# Mutations in a minibinder against a Coemansia protein

The target is an Up-regulated during septation protein 1 domain-containing protein from Coemansia, possibly represented here by a single domain. Its site is a helical surface that mixes nonpolar side chains with polar and charged ones.

Target sequence: MDVTSYAINTITRSDEQMLAIAQSQLETDTSSDQRQQVLVRLTRYRNYYISEIERQQERIRDINKALARFEQQTDDNRGCAVDRLTRLLEDAQKCLCEARLAKERQEMEIAQWRPSGNSEEDSSK

Starting minibinder, 65 residues: DDDDEAELAGVNWDNKASVAYRMRQRSRKVIRKARRLARRGRPDEALRVLRRLERLYERVFRRLQ

Predicted starting complex, target first:
Amino acid sequence: MDVTSYAINTITRSDEQMLAIAQSQLETDTSSDQRQQVLVRLTRYRNYYISEIERQQERIRDINKALARFEQQTDDNRGCAVDRLTRLLEDAQKCLCEARLAKERQEMEIAQWRPSGNSEEDSSK
Amino acid sequence: DDDDEAELAGVNWDNKASVAYRMRQRSRKVIRKARRLARRGRPDEALRVLRRLERLYERVFRRLQ
Repeated sequence: MDVTSYAINTITRSDEQMLAIAQSQLETDTSSDQRQQVLVRLTRYRNYYISEIERQQERIRDINKALARFEQQTDDNRGCAVDRLTRLLEDAQKCLCEARLAKERQEMEIAQWRPSGNSEEDSSK
Repeated sequence: DDDDEAELAGVNWDNKASVAYRMRQRSRKVIRKARRLARRGRPDEALRVLRRLERLYERVFRRLQ
């Protein structure tokens, strides 16, 4: 892991610690409105990353389609275009990976703010 | 450090969810900037902005104790 990535991971741990402190206050204050406001904001971030994932998946599909066309044609001049498309594919896959990690972190934060969860609550209503 | 004081001046310290939201937004901006700097072959500058944010977090956590 390079030094920049290590430092980014340290910041991410601080983000998680700050969230834990805020969640402890919400549990102490018993305010469902404050918890709901945080959940809405975290859900907006998750949805942003879901959109980024979809955007990068579409980009990857388009690049693969273009690569497949060059494979079909067996053109001697295709090498330069294939190299360019391959570099674009690598960039799109990197962006997709980063967006997926960001989404997973948001989902983990959302789960931390939902202490009981709707899936396990069986009280009458 | 003067920049750190300005960034903290409008913070509602009684609402830790608001503090968490503000710090999250700053982290996204700083990480994006650091990634741009690293791509341009300037990793020392990328580390400087990340270390500055780490120090800001230390002050935030100290204030919230």

The binder's second and third helices lie against target residues including Ile8, Ile11, Asp15 and Met18, and the second also reaches Tyr45 and Tyr49. Nothing here comes from an assay; all structures and effects on binding are a model's predictions. Each candidate carries one binder mutation and is compared with the parent sequence, the best design up to that point.

## Proline 43 to tyrosine

Binder Pro43, in the third helix, only grazes target Thr4. With tyrosine in its place, computed binding goes down. The candidate has no reliable pose, and so light an original contact does not explain the loss.

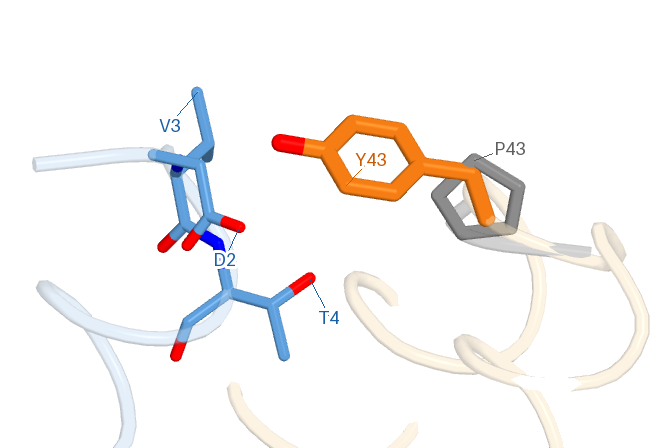
Proline 43 to tyrosine, overlaid on the parent's pose, with the old side chain gray, the new one orange and target Asp2, Val3 and Thr4 blue. Throughout, dashed lines are the polar contacts of just the one model drawn; the description keeps to bonds found in a majority of the models.

## Tyrosine 57 to lysine

In the third helix, binder Tyr57 rests against target Ser14, Asp15 and Met18 and hydrogen-bonds to Asp15. Computed binding goes down with lysine, and the pose is uncertain. Although lysine could pair with the aspartate, its flexible chain probably cannot replace the ring's broad packing surface.

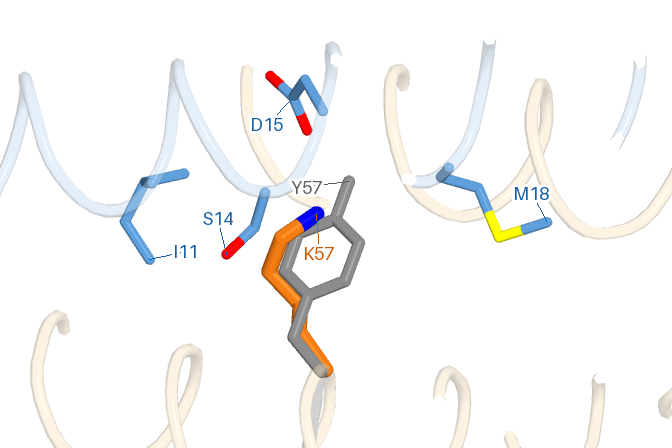
Tyrosine 57 to lysine, overlaid near target Ile11, Ser14, Asp15 and Met18.

## Glutamate 54 to arginine

Binder Glu54, also in the third helix, lies against target Thr10 and Ile11. When arginine reverses its charge, computed binding goes down. No dependable pose emerges, but another positive charge may be unfavorable in this arginine-rich helix.

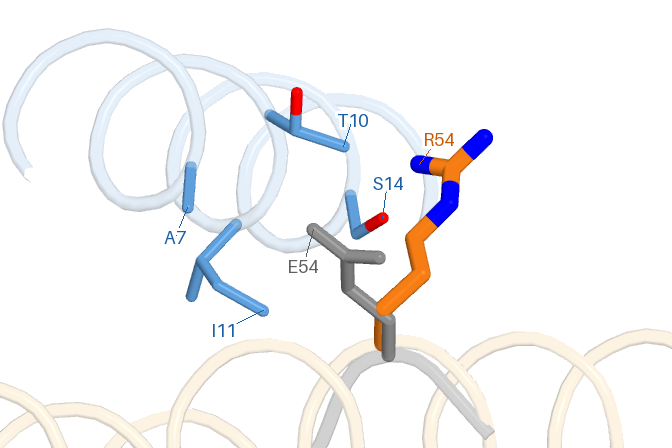
Glutamate 54 to arginine, overlaid near target Ala7, Thr10, Ile11 and Ser14.

## Glutamate 54 to glutamine

Glutamine keeps the approximate shape with which binder Glu54 meets target Thr10 and Ile11, but is neutral. Computed binding goes down, and the new contacts cannot be assigned. The similarity in shape suggests that the charge matters, perhaps through pairing with the binder's own arginines.

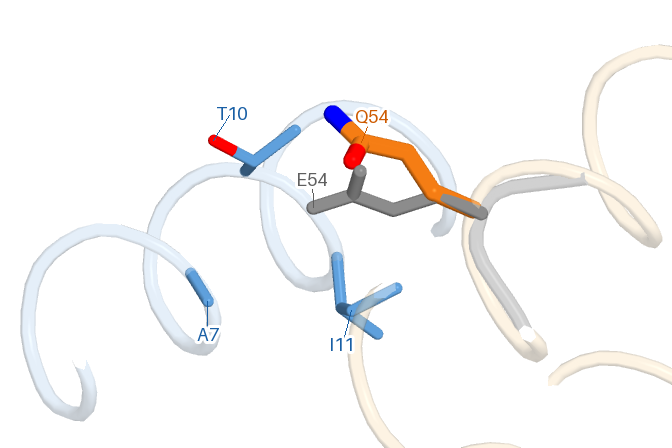
Glutamate 54 to glutamine, overlaid near target Ala7, Thr10 and Ile11.

## Lysine 16 to proline

At the start of the second helix, binder Lys16 touches target Ile21, Ala22 and Gln25, and its backbone hydrogen-bonds to that glutamine. Proline sends computed binding down and leaves the placement uncertain. Its ring restricts the backbone and removes the amide hydrogen, which may disturb the fit against target Gln25.

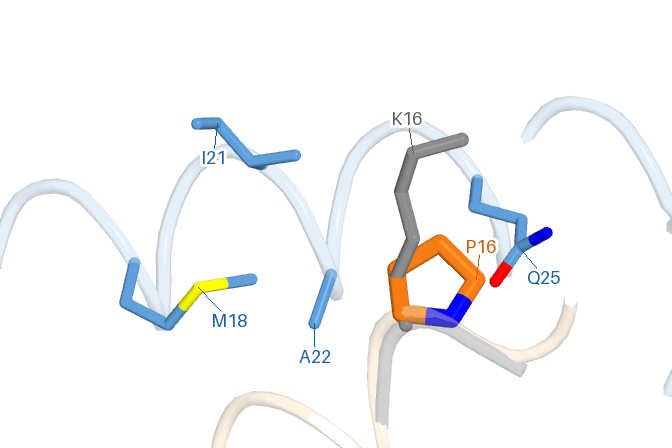
Lysine 16 to proline, overlaid near target Met18, Ile21, Ala22 and Gln25.

## Glutamate 54 to threonine

This candidate puts a short, branched side chain where binder Glu54 contacts target Thr10 and Ile11. Computed binding goes down, with no trustworthy pose. Loss of the charge may be responsible, possibly compounded by threonine's weak preference for helices.

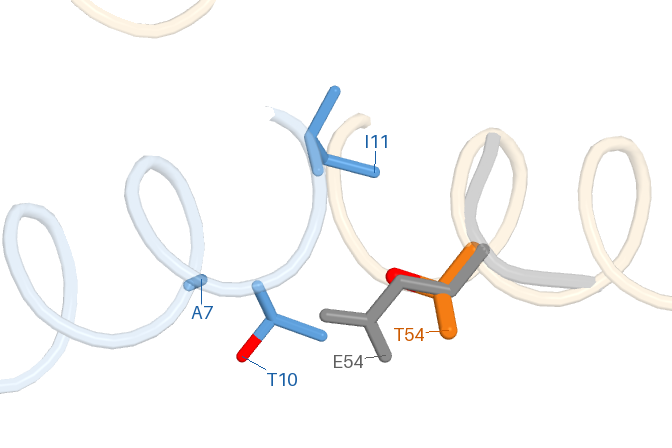
Glutamate 54 to threonine, overlaid near target Ala7, Thr10 and Ile11.

## Alanine 46 to asparagine

Binder Ala46, in the third helix, makes marginal contact with target Thr4. On mutation to the larger, polar asparagine, computed binding goes down. The contacts are too uncertain to give a reason, though asparagine generally supports a helix less well than alanine.

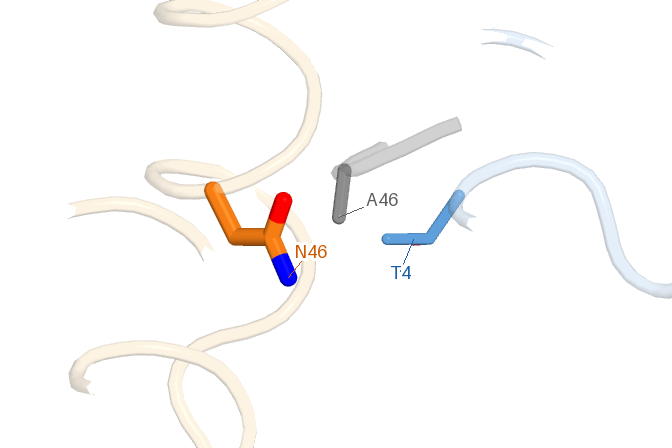
Alanine 46 to asparagine, beside target Thr4.

## Glutamate 54 to serine

Serine offers a small hydroxyl side chain where binder Glu54 reaches target Thr10 and Ile11. Computed binding goes down, and the pose is unresolved. Arginine, glutamine, threonine and serine all remove the negative charge, making that the simplest shared explanation, although Glu54 shows no salt bridge to the target.

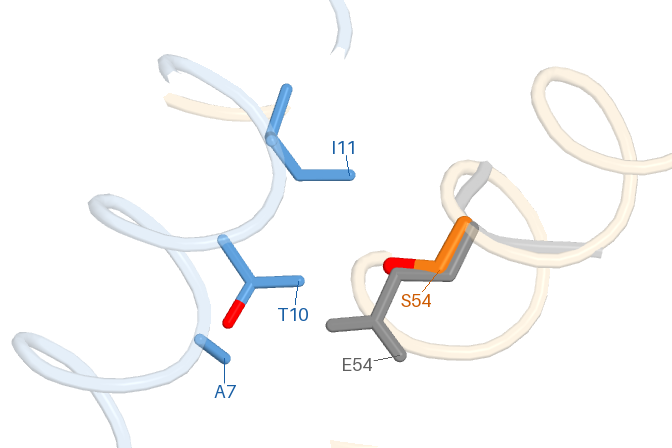
Glutamate 54 to serine, overlaid near target Ala7, Thr10 and Ile11.

## Tyrosine 57 to phenylalanine

Phenylalanine retains the ring that binder Tyr57 sets against target Ser14, Asp15 and Met18, but lacks the hydroxyl. Computed binding goes down, without a reliable pose. Together with the lysine result, this suggests that the position needs a ring that also delivers a hydrogen bond to Asp15.

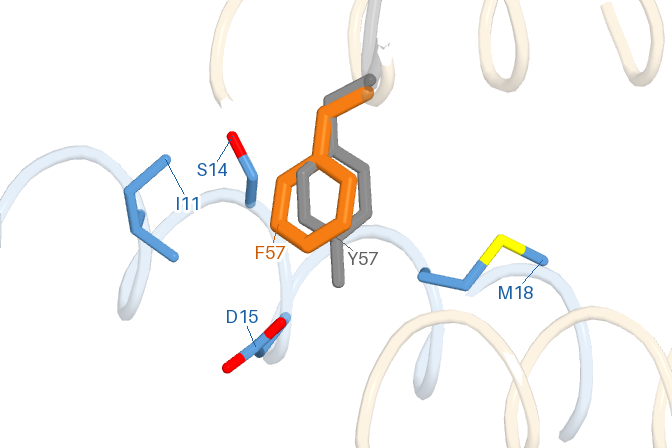
Tyrosine 57 to phenylalanine, overlaid near target Ile11, Ser14, Asp15 and Met18.

## Methionine 23 to glutamine

Binder Met23, in the second helix, only brushes target Asp15. With the similarly sized but polar glutamine, computed binding goes up sharply, and this candidate replaces the starting design as the parent sequence.

Gln23 itself makes only light contact with target Met18, and the larger changes lie elsewhere. Binder Asn15 gains hydrogen bonds to target Gln25 and the backbone of target Gln34, while binder Ala17 settles against target Ala22. Binder Asp14 loses its backbone hydrogen bond to target Gln25, and binder Lys16 stops packing against target Ala22 and Gln25. The benefit therefore seems indirect, perhaps arising from better seating of the loop and the adjoining helix.

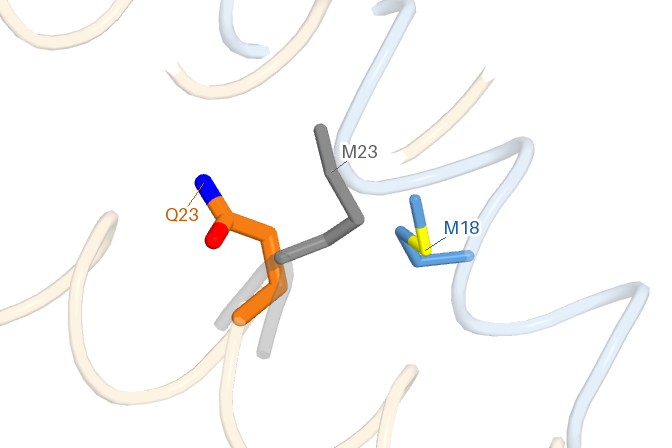
Methionine 23 to glutamine, beside target Met18.

## Asparagine 15 to histidine

Binder Asn15, in the loop before the second helix, hydrogen-bonds to target Gln25, Gln37 and the backbone of Gln34, against which it also packs. Computed binding goes down steeply with histidine, and no dependable pose remains. The bulkier ring probably cannot reproduce the small amide's hydrogen-bond geometry among these glutamines.

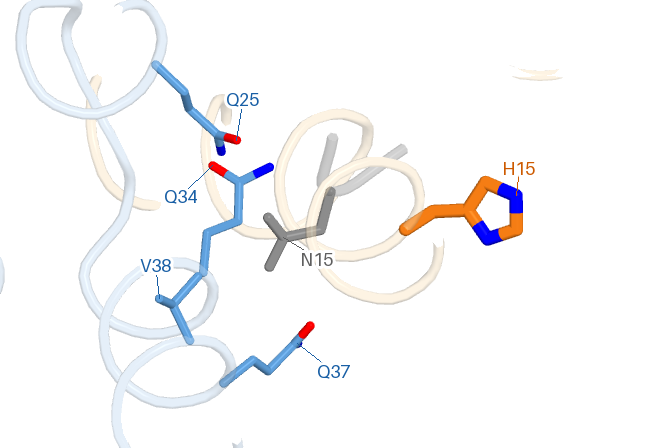
Asparagine 15 to histidine, overlaid near target Gln25, Gln34, Gln37 and Val38.

## Leucine 47 to lysine

In the third helix, binder Leu47 makes a nonpolar contact with target Val3. Lysine drives computed binding far down. Its placement is uncertain, but a charged group is likely a poor partner for valine, which cannot compensate it for lost water.

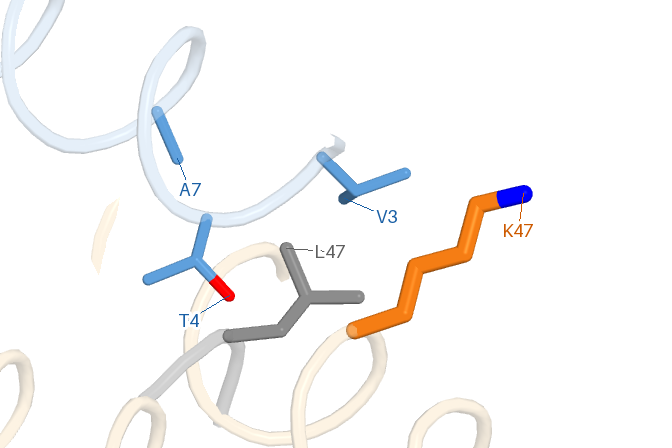
Leucine 47 to lysine, beside target Val3, Thr4 and Ala7.

## Glutamine 25 to phenylalanine

The binder's own Gln25, in the second helix, lies against target Tyr45 and Tyr49 and hydrogen-bonds to the latter. When it becomes phenylalanine, computed binding goes up, and the mutation joins Gln23 in the parent sequence.

Phe25 keeps contact with both tyrosines and adds target Tyr48. Broader packing in this aromatic patch plausibly outweighs both the lost hydrogen bond and a new approach of like charges between binder Arg24 and target Arg105.

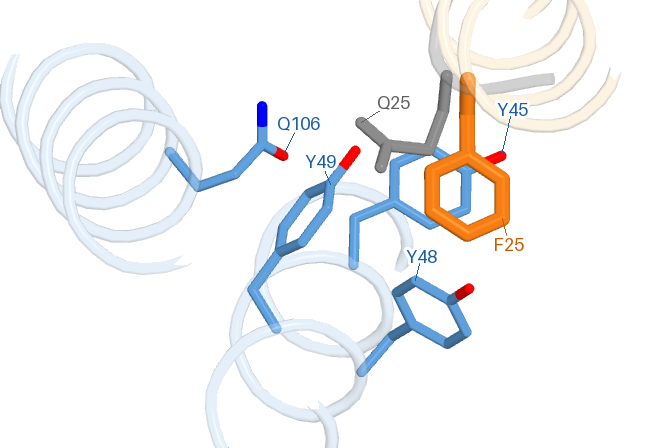
Glutamine 25 to phenylalanine, beside target Tyr45, Tyr48, Tyr49 and Gln106.

## Arginine 22 to alanine

Binder Arg22, in the second helix, presses against target Arg41 despite their shared positive charge. Trimming it to alanine brings computed binding down. Ala22 still touches Arg41 and the like-charge pairing is gone, so the contacts do not account for the result.

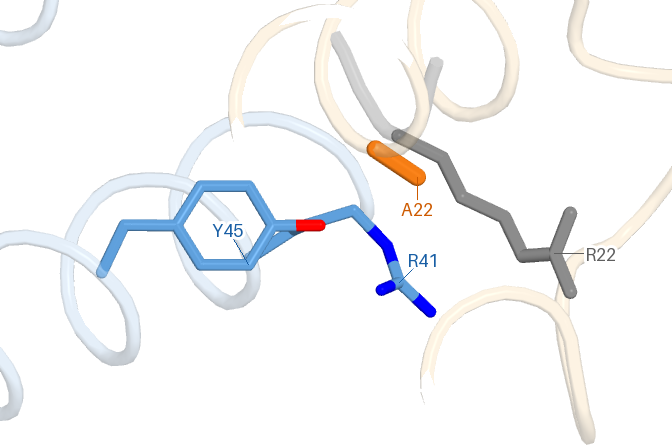
Arginine 22 to alanine, beside target Arg41 and Tyr45.

## Glycine 10 to aspartate

Binder Gly10 sits in a loop without persistent target contact. With aspartate, computed binding stays about level, and the parent sequence is retained. Asp10 likewise finds no lasting partner, which may explain the tolerance. Binder Arg24 loses its hydrogen bond to the target Asp15 backbone and its packing against Met18 and Leu19, at no evident net cost.

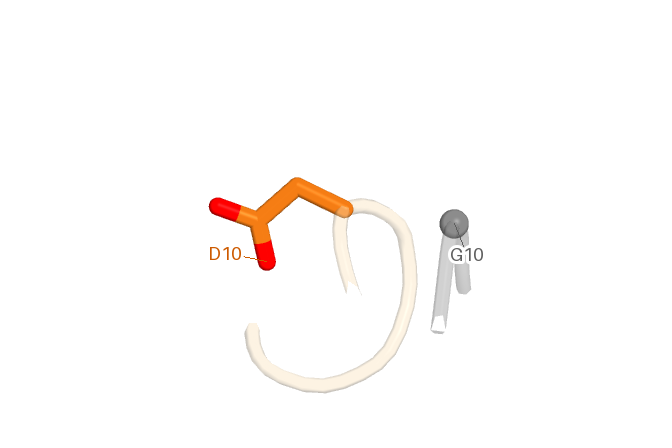
Glycine 10 to aspartate, with no target residue near enough to draw.

## Tyrosine 21 to leucine

In the parent sequence, Tyr21 of the binder's second helix nestles among target Ala22, Val38, Leu42, Glu109 and Trp113, hydrogen-bonding to the tryptophan. Computed binding goes down with leucine.

Leu21 keeps the contacts with Ala22, Val38 and Leu42 but loses those with Glu109 and Trp113. Hydrogen bonds from binder Asn12, Asp14 and Asn15 to target Gln37, Gln34 and Gln25, respectively, also disappear. Binder Arg28 gains contact with target Arg105 and a salt bridge to target Glu109, and binder Arg36 meets target Cys95, apparently without compensating. Tyrosine's reach and hydroxyl may anchor both this pocket and the nearby loop.

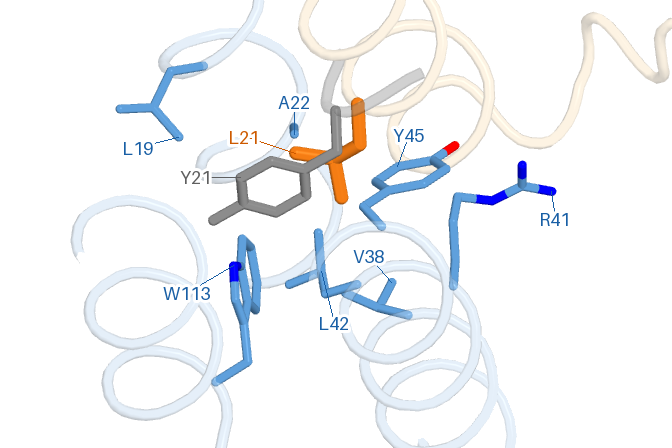
Tyrosine 21 to leucine, among target residues including Ala22, Val38, Leu42 and Trp113.

## Arginine 35 to lysine

Binder Arg35, in the second helix, leans on target Ile8. Lysine leaves computed binding essentially unchanged and is not carried forward. Lys35 keeps the Ile8 contact, and binder Arg28 gains one with target Arg105. The hydrocarbon stem of either residue probably serves against the isoleucine.

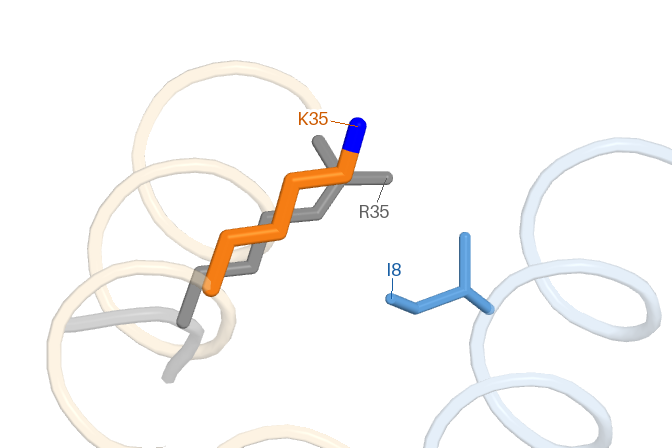
Arginine 35 to lysine, beside target Ile8.

## The resulting design

The best design overall combines methionine 23 to glutamine with glutamine 25 to phenylalanine. Its computed binding is far above that of the starting design, and its interface is predicted with confidence.

Final sequence: DDDDEAELAGVNWDNKASVAYRQRFRSRKVIRKARRLARRGRPDEALRVLRRLERLYERVFRRLQ

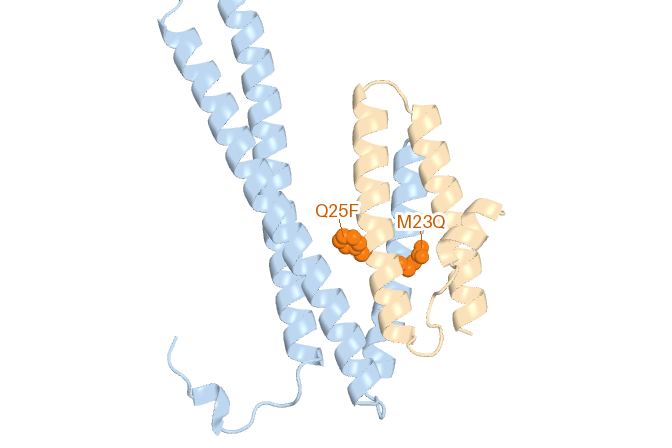
The whole complex, with the target pale blue, the binder pale orange and binder Gln23 and Phe25 as orange spheres.

## What the target wants from a binder

Along the binder's third helix, the predictions favor nonpolar Leu47 against target Val3, negatively charged Glu54 beside target Ile11, and both the ring and hydroxyl of Tyr57 at target Asp15. Binder Leu50, Leu53, Phe61 and Leu64 extend the modelled nonpolar face, although no candidate tests them.

In the second helix, they favor polar glutamine over methionine at 23, an aromatic ring at 25 facing the target's tyrosines, and tyrosine at 21 reaching target Trp113. In the preceding loop, the compact amide of Asn15 suits the target's glutamines. Positions 10 and 35 tolerate aspartate and lysine, respectively, without predicted gain.

The predictions argue against lysine at binder positions 47 and 57, histidine at 15, proline at 16, and loss of the charge at 54. They also favor keeping Pro43, Ala46 and Arg22 over the replacements tried, so a faint contact or an apparent charge conflict does not by itself make a residue expendable.